The target is acyl carrier protein, with the sequence: MSDVAKRVKEIIAEQLGVDEAQAVSEASFMDDLGADSLDTVELVMALEEEFDIEIPDEDAEKIQTVQDAIDYITEHT

The starting binder is a nanobody, numbered sequentially along its chain: QLQLVESGGGLVQAGGSMRLSCAASRNIASDIVGWHRQAPGKQRELVAKILRDLTGYADSVKGRFTISRDNTKNTVYLQMNSLKVEDTAVYYCAAKEGPRSPDYWGQGTQVTVSS

The two are predicted to dock like this:
């Protein structure tokens, strides 16, 4: 597991109140991990803070699974 | 420095509507802005958040409350529809310039929903 992937999963688990074991790559934030729309906005903000990047709104809308977040962060750091 | 002033609160009957305003002392188009509320005897809770044009809501208010902004007026709004007695609280806005910036808070505005 890449260092980025590990850090992203840790942030997702912390923000959504789930075990890291639940944050598998294919898991959907809303469908599988119980996120609501407030959780997803806060998750985007947490990722921006951790990795010191800005995620444009059109890109943030595409980040729906754990793997989507990992891919985005990997591509932009 | 950023100053935030909430307004628009007051007394409203259950089922009614109310719009809160959060006026900023400078341009906040790039700021992360949230509305929080604190009912008597409860902890302050985040109700709605806007990050640019991305919005999110607590489950308890989703479908009834809408957060929006007017960048020409440096103002963020909370439109509250179908108000319930349990929405009674002091409502606060908070804004953050960026990921590492501190939050700035308003003084709060009272919303009272009567049955």
């Amino acid at each position: 597991m890449s260092d980025v992937a590990k850090r992203v999963k840790e942030i997702i688990a912390e923000q959504l109140g789930v075990d890291e074991a639940q944050a598998v790559s294919e898991a959907s934030f809303m469908d599988d991990l119980g996120a609501d729309s407030l959780d997803t906005v806060e998750l985007v903000m947490a990722l921006e803070e951790e990795f010191d990047i800005e995620i444009p709104d059109e890109d943030a809308e595409k980040i729906q699974t754990v793997q989507d977040a990992i891919d985005y962060i990997t591509e932009h750091t | 420095q950023l100053q935030l002033v909430e307004s628009g609160g007051g007394l409203v009957q259950a089922g009614g509507s109310m719009r809160l305003s959060c006026a900023a002392s400078r341009n906040i188009a790039s700021d992360i802005v949230g509305w929080h509320r604190q009912a008597p005897g409860k902890q302050r809770e985040l109700v709605a958040k806007i990050l640019r044009d991305l919005t999110g809501y607590a489950d308890s208010v989703k479908g009834r409350f809408t957060i929006s902004r007017d960048n020409t007026k440096n103002t963020v709004y909370l439109q509250m529809n179908s108000l319930k007695v349990e929405d009674t609280a002091v409502y606060y806005c908070a804004a953050k310039e960026g990921p590492r910036s501190p939050d700035y808070w308003g003084q709060g505005t009272q919303v009272t929903v009567s049955s």

All structures and changes in binding described here are computed predictions, not laboratory measurements.

The first round applies p.Gly56Phe/p.Pro99Tyr to the binder. Gly56, in CDR2, only grazes target Ser37, Leu38 and Val41, while Pro99, in CDR3, rests against target Glu49. Predicted binding is weaker, and the starting design remains the incumbent. The variant cannot be placed reliably on the target; one or both aromatic rings may be too bulky, but their effects cannot be separated.

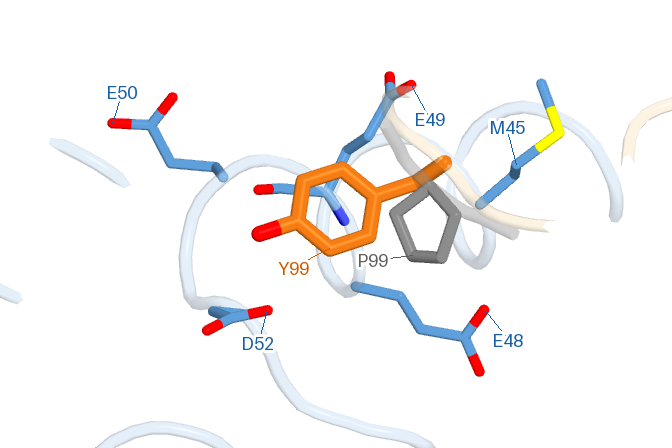
The p.Pro99Tyr edit, with the old side chain in gray, the new one in orange, and target residues including Met45 and Glu49 in blue. Each close-up shows one of several predicted models, with close polar atoms joined by dashes; the discussion ignores those that don't recur across predictions.

The second round tests p.Arg52Glu/p.Arg100Asn. In CDR2, Arg52 forms salt bridges with target Glu48, Glu54 and Asp57 and a hydrogen bond to the backbone of target Ile55; in CDR3, Arg100 pairs with target Asp52. The variant scores below the incumbent. No dependable pose emerges, plausibly because two positive charges are withdrawn from an acidic surface and a repelling carboxylate is added.

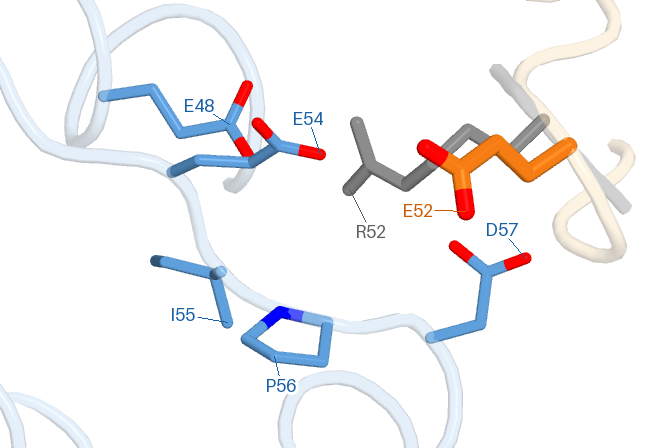
The p.Arg52Glu edit beside target Glu48, Glu54 and Asp57.

Next, p.Pro99Val alone replaces the proline lying against target Glu49. This design is a better predicted binder and becomes the incumbent. Val99 packs against target Met45, Ala46 and Glu49 and makes a backbone hydrogen bond to that glutamate. Valine probably helps by offering both a compact hydrophobic group and the backbone NH that proline lacks.

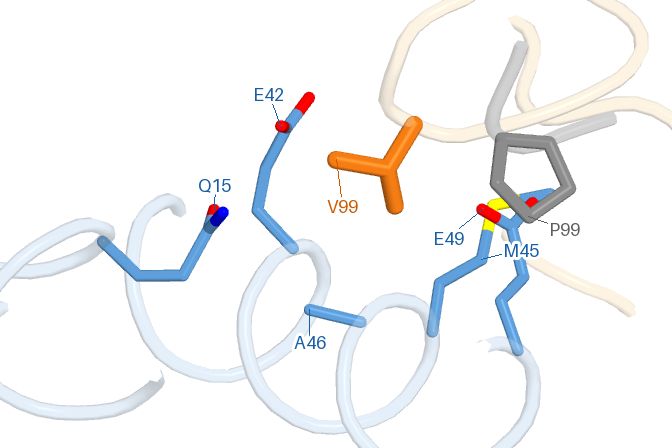
The p.Pro99Val edit with target Met45, Ala46 and Glu49.

Round four alters CDR2 with p.Leu51Phe/p.Arg52Ile/p.Leu54Met. Leu51 touches target Met45, Arg52 holds its acidic partners, and Leu54 contacts target Val41 and Val44, with a backbone hydrogen bond to target Asp57. The combination comes out behind in the prediction. Its binding mode is uncertain; losing the arginine's salt bridges is a likely cause, although either leucine replacement could contribute.

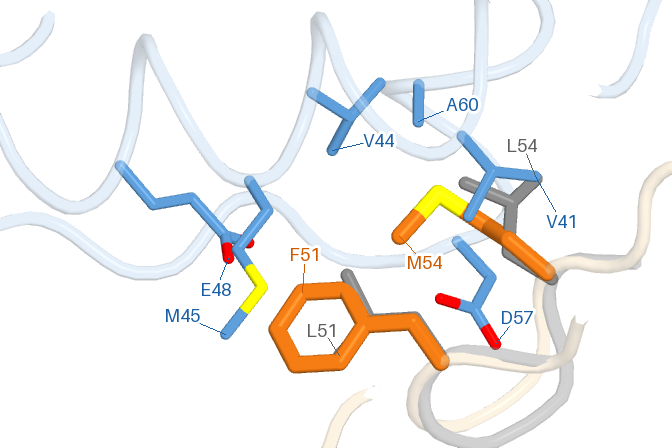
The p.Leu51Phe/p.Leu54Met edits near target Val41, Val44 and Met45.

In round five, p.Arg52Lys changes only the arginine that bridges target Glu48, Glu54 and Asp57. The edit is expected to reduce affinity and is dropped. Lysine keeps the charge yet yields no trustworthy pose, which suggests that this site depends on the reach and multiple hydrogen bond donors of the guanidinium group.

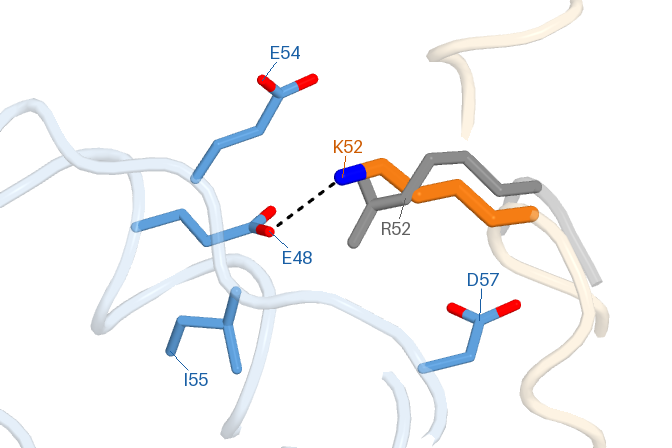
The p.Arg52Lys edit with target Glu48, Glu54, Ile55 and Asp57.

Round six introduces p.Ile32Arg/p.Tyr57Met. Ile32, in CDR1, lies against target Met45, and Tyr57, in CDR2, has a backbone hydrogen bond to target Ser37. The result is a poorer predicted binder. Both contacts survive, and Arg32 adds salt bridges to target Glu48 and Glu49. However, binder Lys96 loses its bridge to target Glu42, and binder Val99 loses its packing against target Met45 and Ala46. These losses may outweigh the new charge pairs.

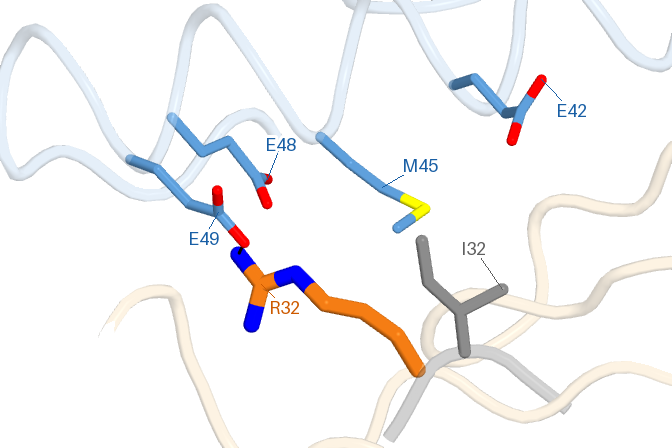
The p.Ile32Arg edit among target Glu42, Met45, Glu48 and Glu49.

The seventh round makes p.Lys96Ser, at the CDR3 lysine paired with target Glu42. Predicted binding weakens, so the lysine stays. The variant has no well-defined placement, but serine is short and uncharged, so loss of that salt bridge is the simplest explanation.

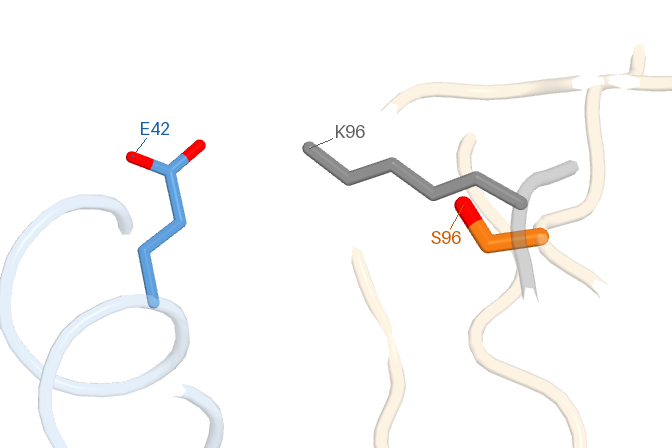
The p.Lys96Ser edit and target Glu42.

With p.Val99Ile, round eight enlarges the side chain that meets target Met45, Ala46 and Glu49. The prediction is essentially unchanged, and valine is retained. Ile99 keeps the backbone hydrogen bond and exchanges contact with target Met45 for target Glu42, apparently an even trade.

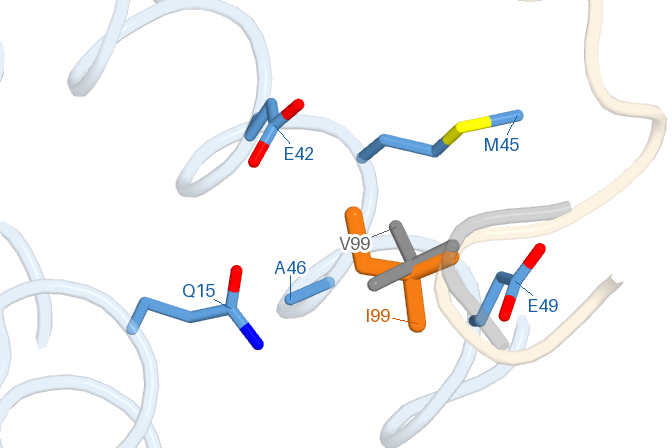
The p.Val99Ile edit near target Glu42, Met45, Ala46 and Glu49.

Round nine brings p.Lys49Arg/p.Gly98Arg. Lys49, in CDR2, touches target Leu38 and forms a salt bridge with target Glu42, whereas Gly98, in CDR3, scarcely reaches target Met45 and Glu49. The pair comes out ahead in the prediction, and both edits are carried forward. Arg49 keeps the bridge and lies against target Val41, while Arg98 gains a bridge to target Glu49. Binder Ile32 and Val99 also pick up contacts with target Val41 and Glu42, respectively. Added charge pairing or closer packing could explain the gain, and neither edit can be credited alone.

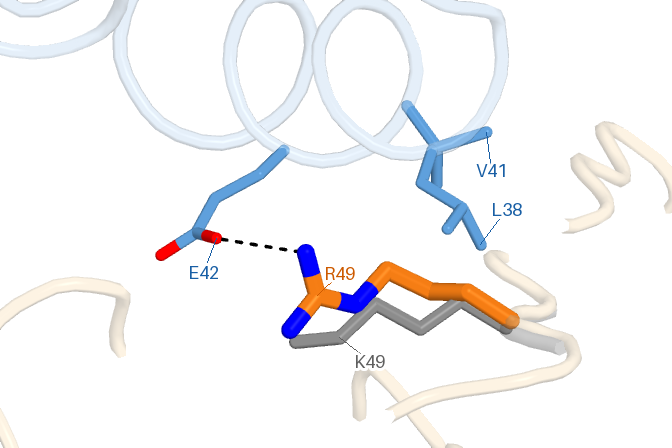
The p.Lys49Arg edit beside target Leu38, Val41 and Glu42.

The tenth round tries p.Arg52Tyr, where the arginine now engages target Glu48, Asp57 and the Ile55 backbone. Predicted binding is far weaker, and the incumbent stands. No reliable pose is found; a neutral ring presumably cannot replace a cation between carboxylates.

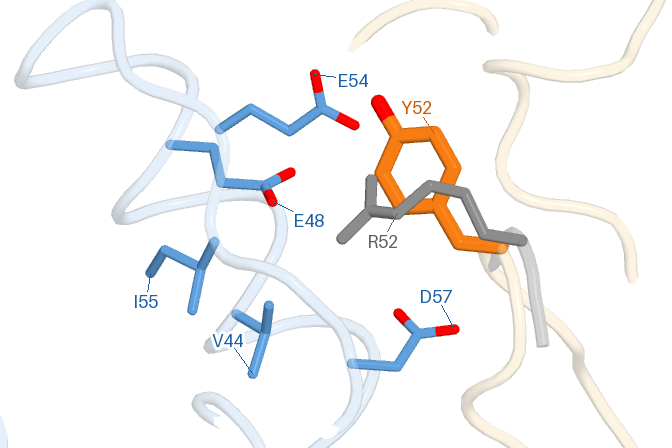
The p.Arg52Tyr edit with target Glu48, Ile55 and Asp57.

In round eleven, p.Arg98His replaces the arginine paired with target Glu49. The variant scores about level with the incumbent, which keeps Arg98. His98 only brushes target Met45 and Glu49, so this salt bridge seems dispensable. That hints, without proving it, that binder Arg49 matters more in round nine.

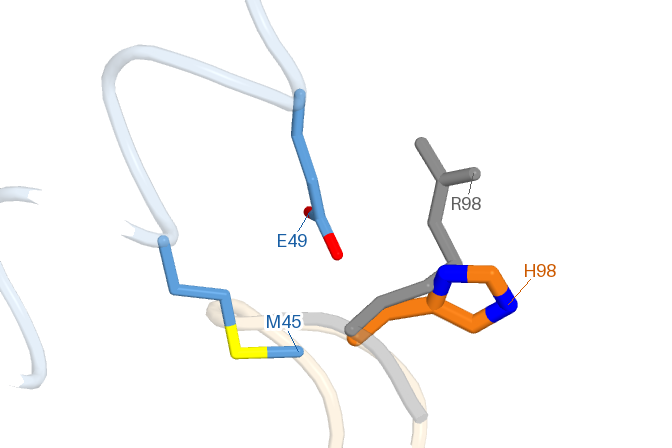
The p.Arg98His edit near target Met45 and Glu49.

Round twelve makes p.Asp31Tyr at a CDR1 position with no persistent target contact. Predicted binding is stronger, and the edit joins the incumbent. Tyr31 has no stable partner on the target either, so contacts do not explain the result. Removing a negative charge from a binder facing an acidic protein is one possible reason.

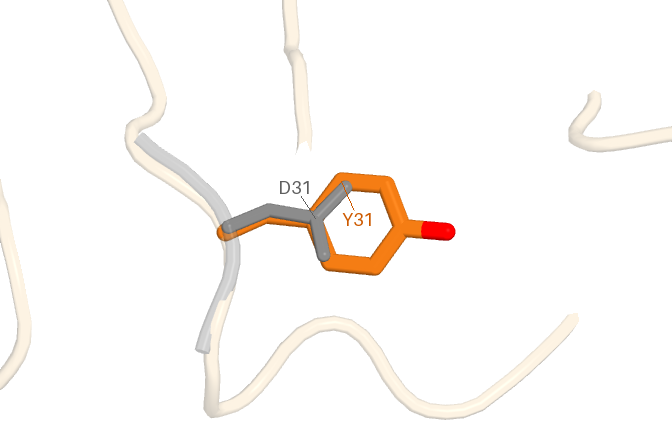
The p.Asp31Tyr edit, with no target residue near enough to be drawn.

The thirteenth round tests p.Leu54Gly. The leucine sits against target Val41, Val44 and Ala60 and has a backbone hydrogen bond to target Asp57. This variant is a much poorer predicted binder and is discarded. Its position on the target is unresolved; glycine probably leaves the hydrophobic patch uncovered and may also loosen CDR2.

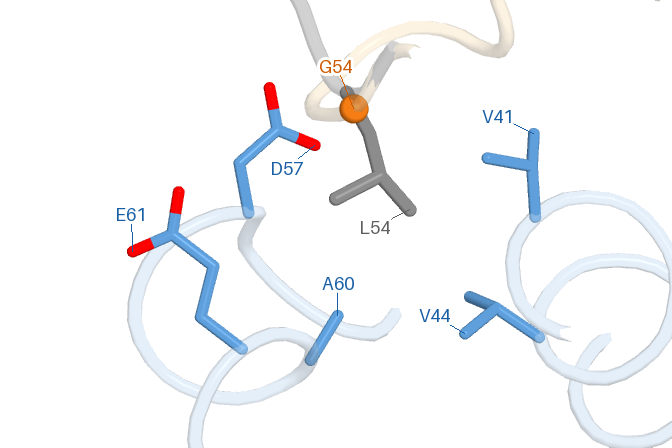
The p.Leu54Gly edit with target Val41, Val44, Asp57 and Ala60.

Round fourteen combines p.Ser30Thr/p.Ile32Met/p.Asp103Glu. In CDR1, Ser30 skims target Met45 and Ile32 packs against target Val41, Glu42 and Met45; Asp103, in CDR3, has no lasting target contact. The design scores above the incumbent and replaces it. Met32 keeps the same partners, while Thr30 and Glu103 make no consistent contact. Flexible methionine may fit the target helix more closely, but the contacts reveal no clear cause, and the gain belongs to the edits jointly.

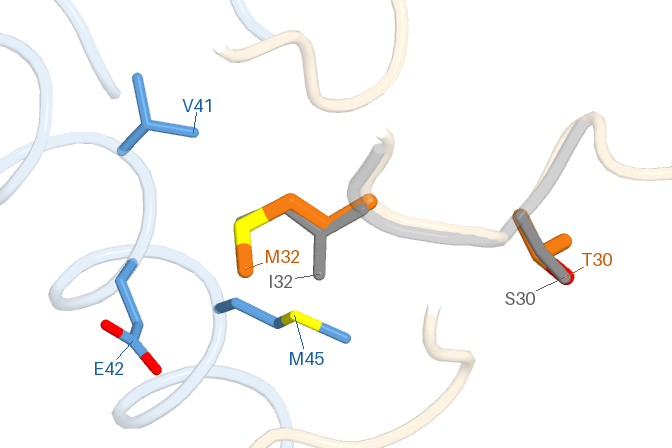
The p.Ser30Thr/p.Ile32Met edits with target Val41, Glu42 and Met45.

In round fifteen, p.Glu97Leu changes a CDR3 residue in marginal contact with target Met45. Expected affinity stays about the same, and the edit is not adopted. Leu97 is just as peripheral, so it probably buries little surface. Removing a negative charge evidently does not help everywhere.

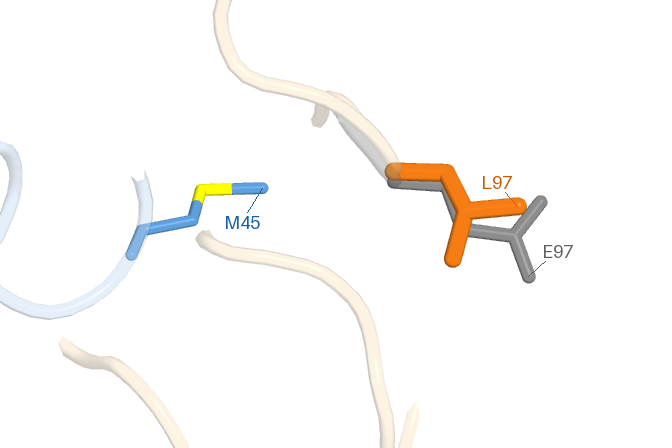
The p.Glu97Leu edit and target Met45.

Round sixteen applies p.Arg52Tyr to the updated incumbent, whose arginine still contacts target Glu48, Asp57 and the Ile55 backbone. The variant comes out behind in the prediction and is set aside. Tyr52 makes only glancing contact with target Glu48, Glu54 and Asp57, supporting the inference that the arginine's salt bridges and hydrogen bond are hard to replace.

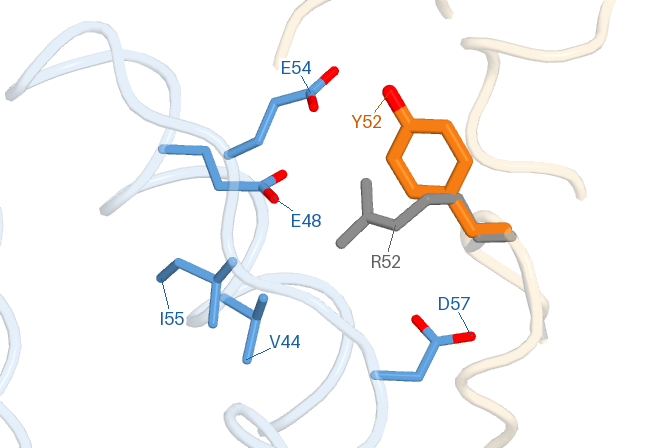
The p.Arg52Tyr edit beside target Glu48, Glu54 and Asp57.

The best design overall carries p.Ser30Thr/p.Asp31Tyr/p.Ile32Met/p.Lys49Arg/p.Gly98Arg/p.Pro99Val/p.Asp103Glu. It is a far better predicted binder than the starting nanobody, and its interface is modelled with confidence.

Its sequence is: QLQLVESGGGLVQAGGSMRLSCAASRNIATYMVGWHRQAPGKQRELVARILRDLTGYADSVKGRFTISRDNTKNTVYLQMNSLKVEDTAVYYCAAKERVRSPEYWGQGTQVTVSS

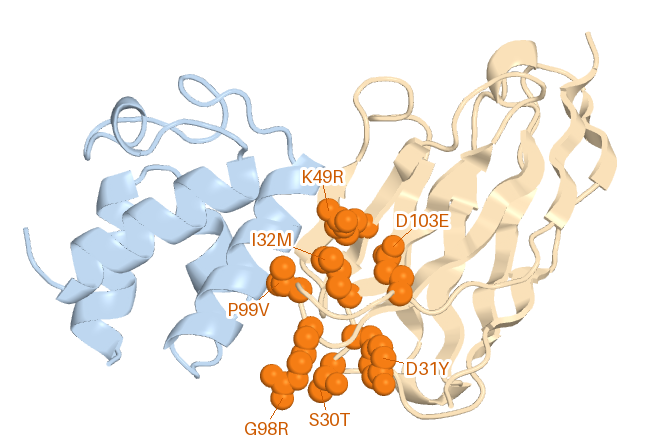
The whole final complex, with the target in pale blue, the binder in pale orange, and side chains that differ from the start as orange spheres.

Against this target, the predictions favor a binder that covers the exposed hydrophobic face of a helix and meets the surrounding carboxylates with well-placed positive charges. Single edits give the clearest support to binder Arg52, facing target Glu48 and Asp57; Leu54, covering target Val41, Val44 and Ala60; and Lys96, paired with target Glu42. Binder position 99 favors valine or isoleucine over proline, with a backbone hydrogen bond to target Glu49. Arginine at binder position 49, beside target Glu42, and methionine at 32, against target Val41 and Met45, fit the same pattern, though their support comes only from combined edits. Tyrosine is preferred to aspartate at binder position 31 without a direct contact, while positions 97 and 98 tolerate the replacements tried.

The predictions argue against replacing binder Arg52, even with lysine, stripping the side chain from Leu54, or giving up the charge of Lys96. They also suggest that extra salt bridges are no benefit when they come at the cost of existing packing and charge pairs.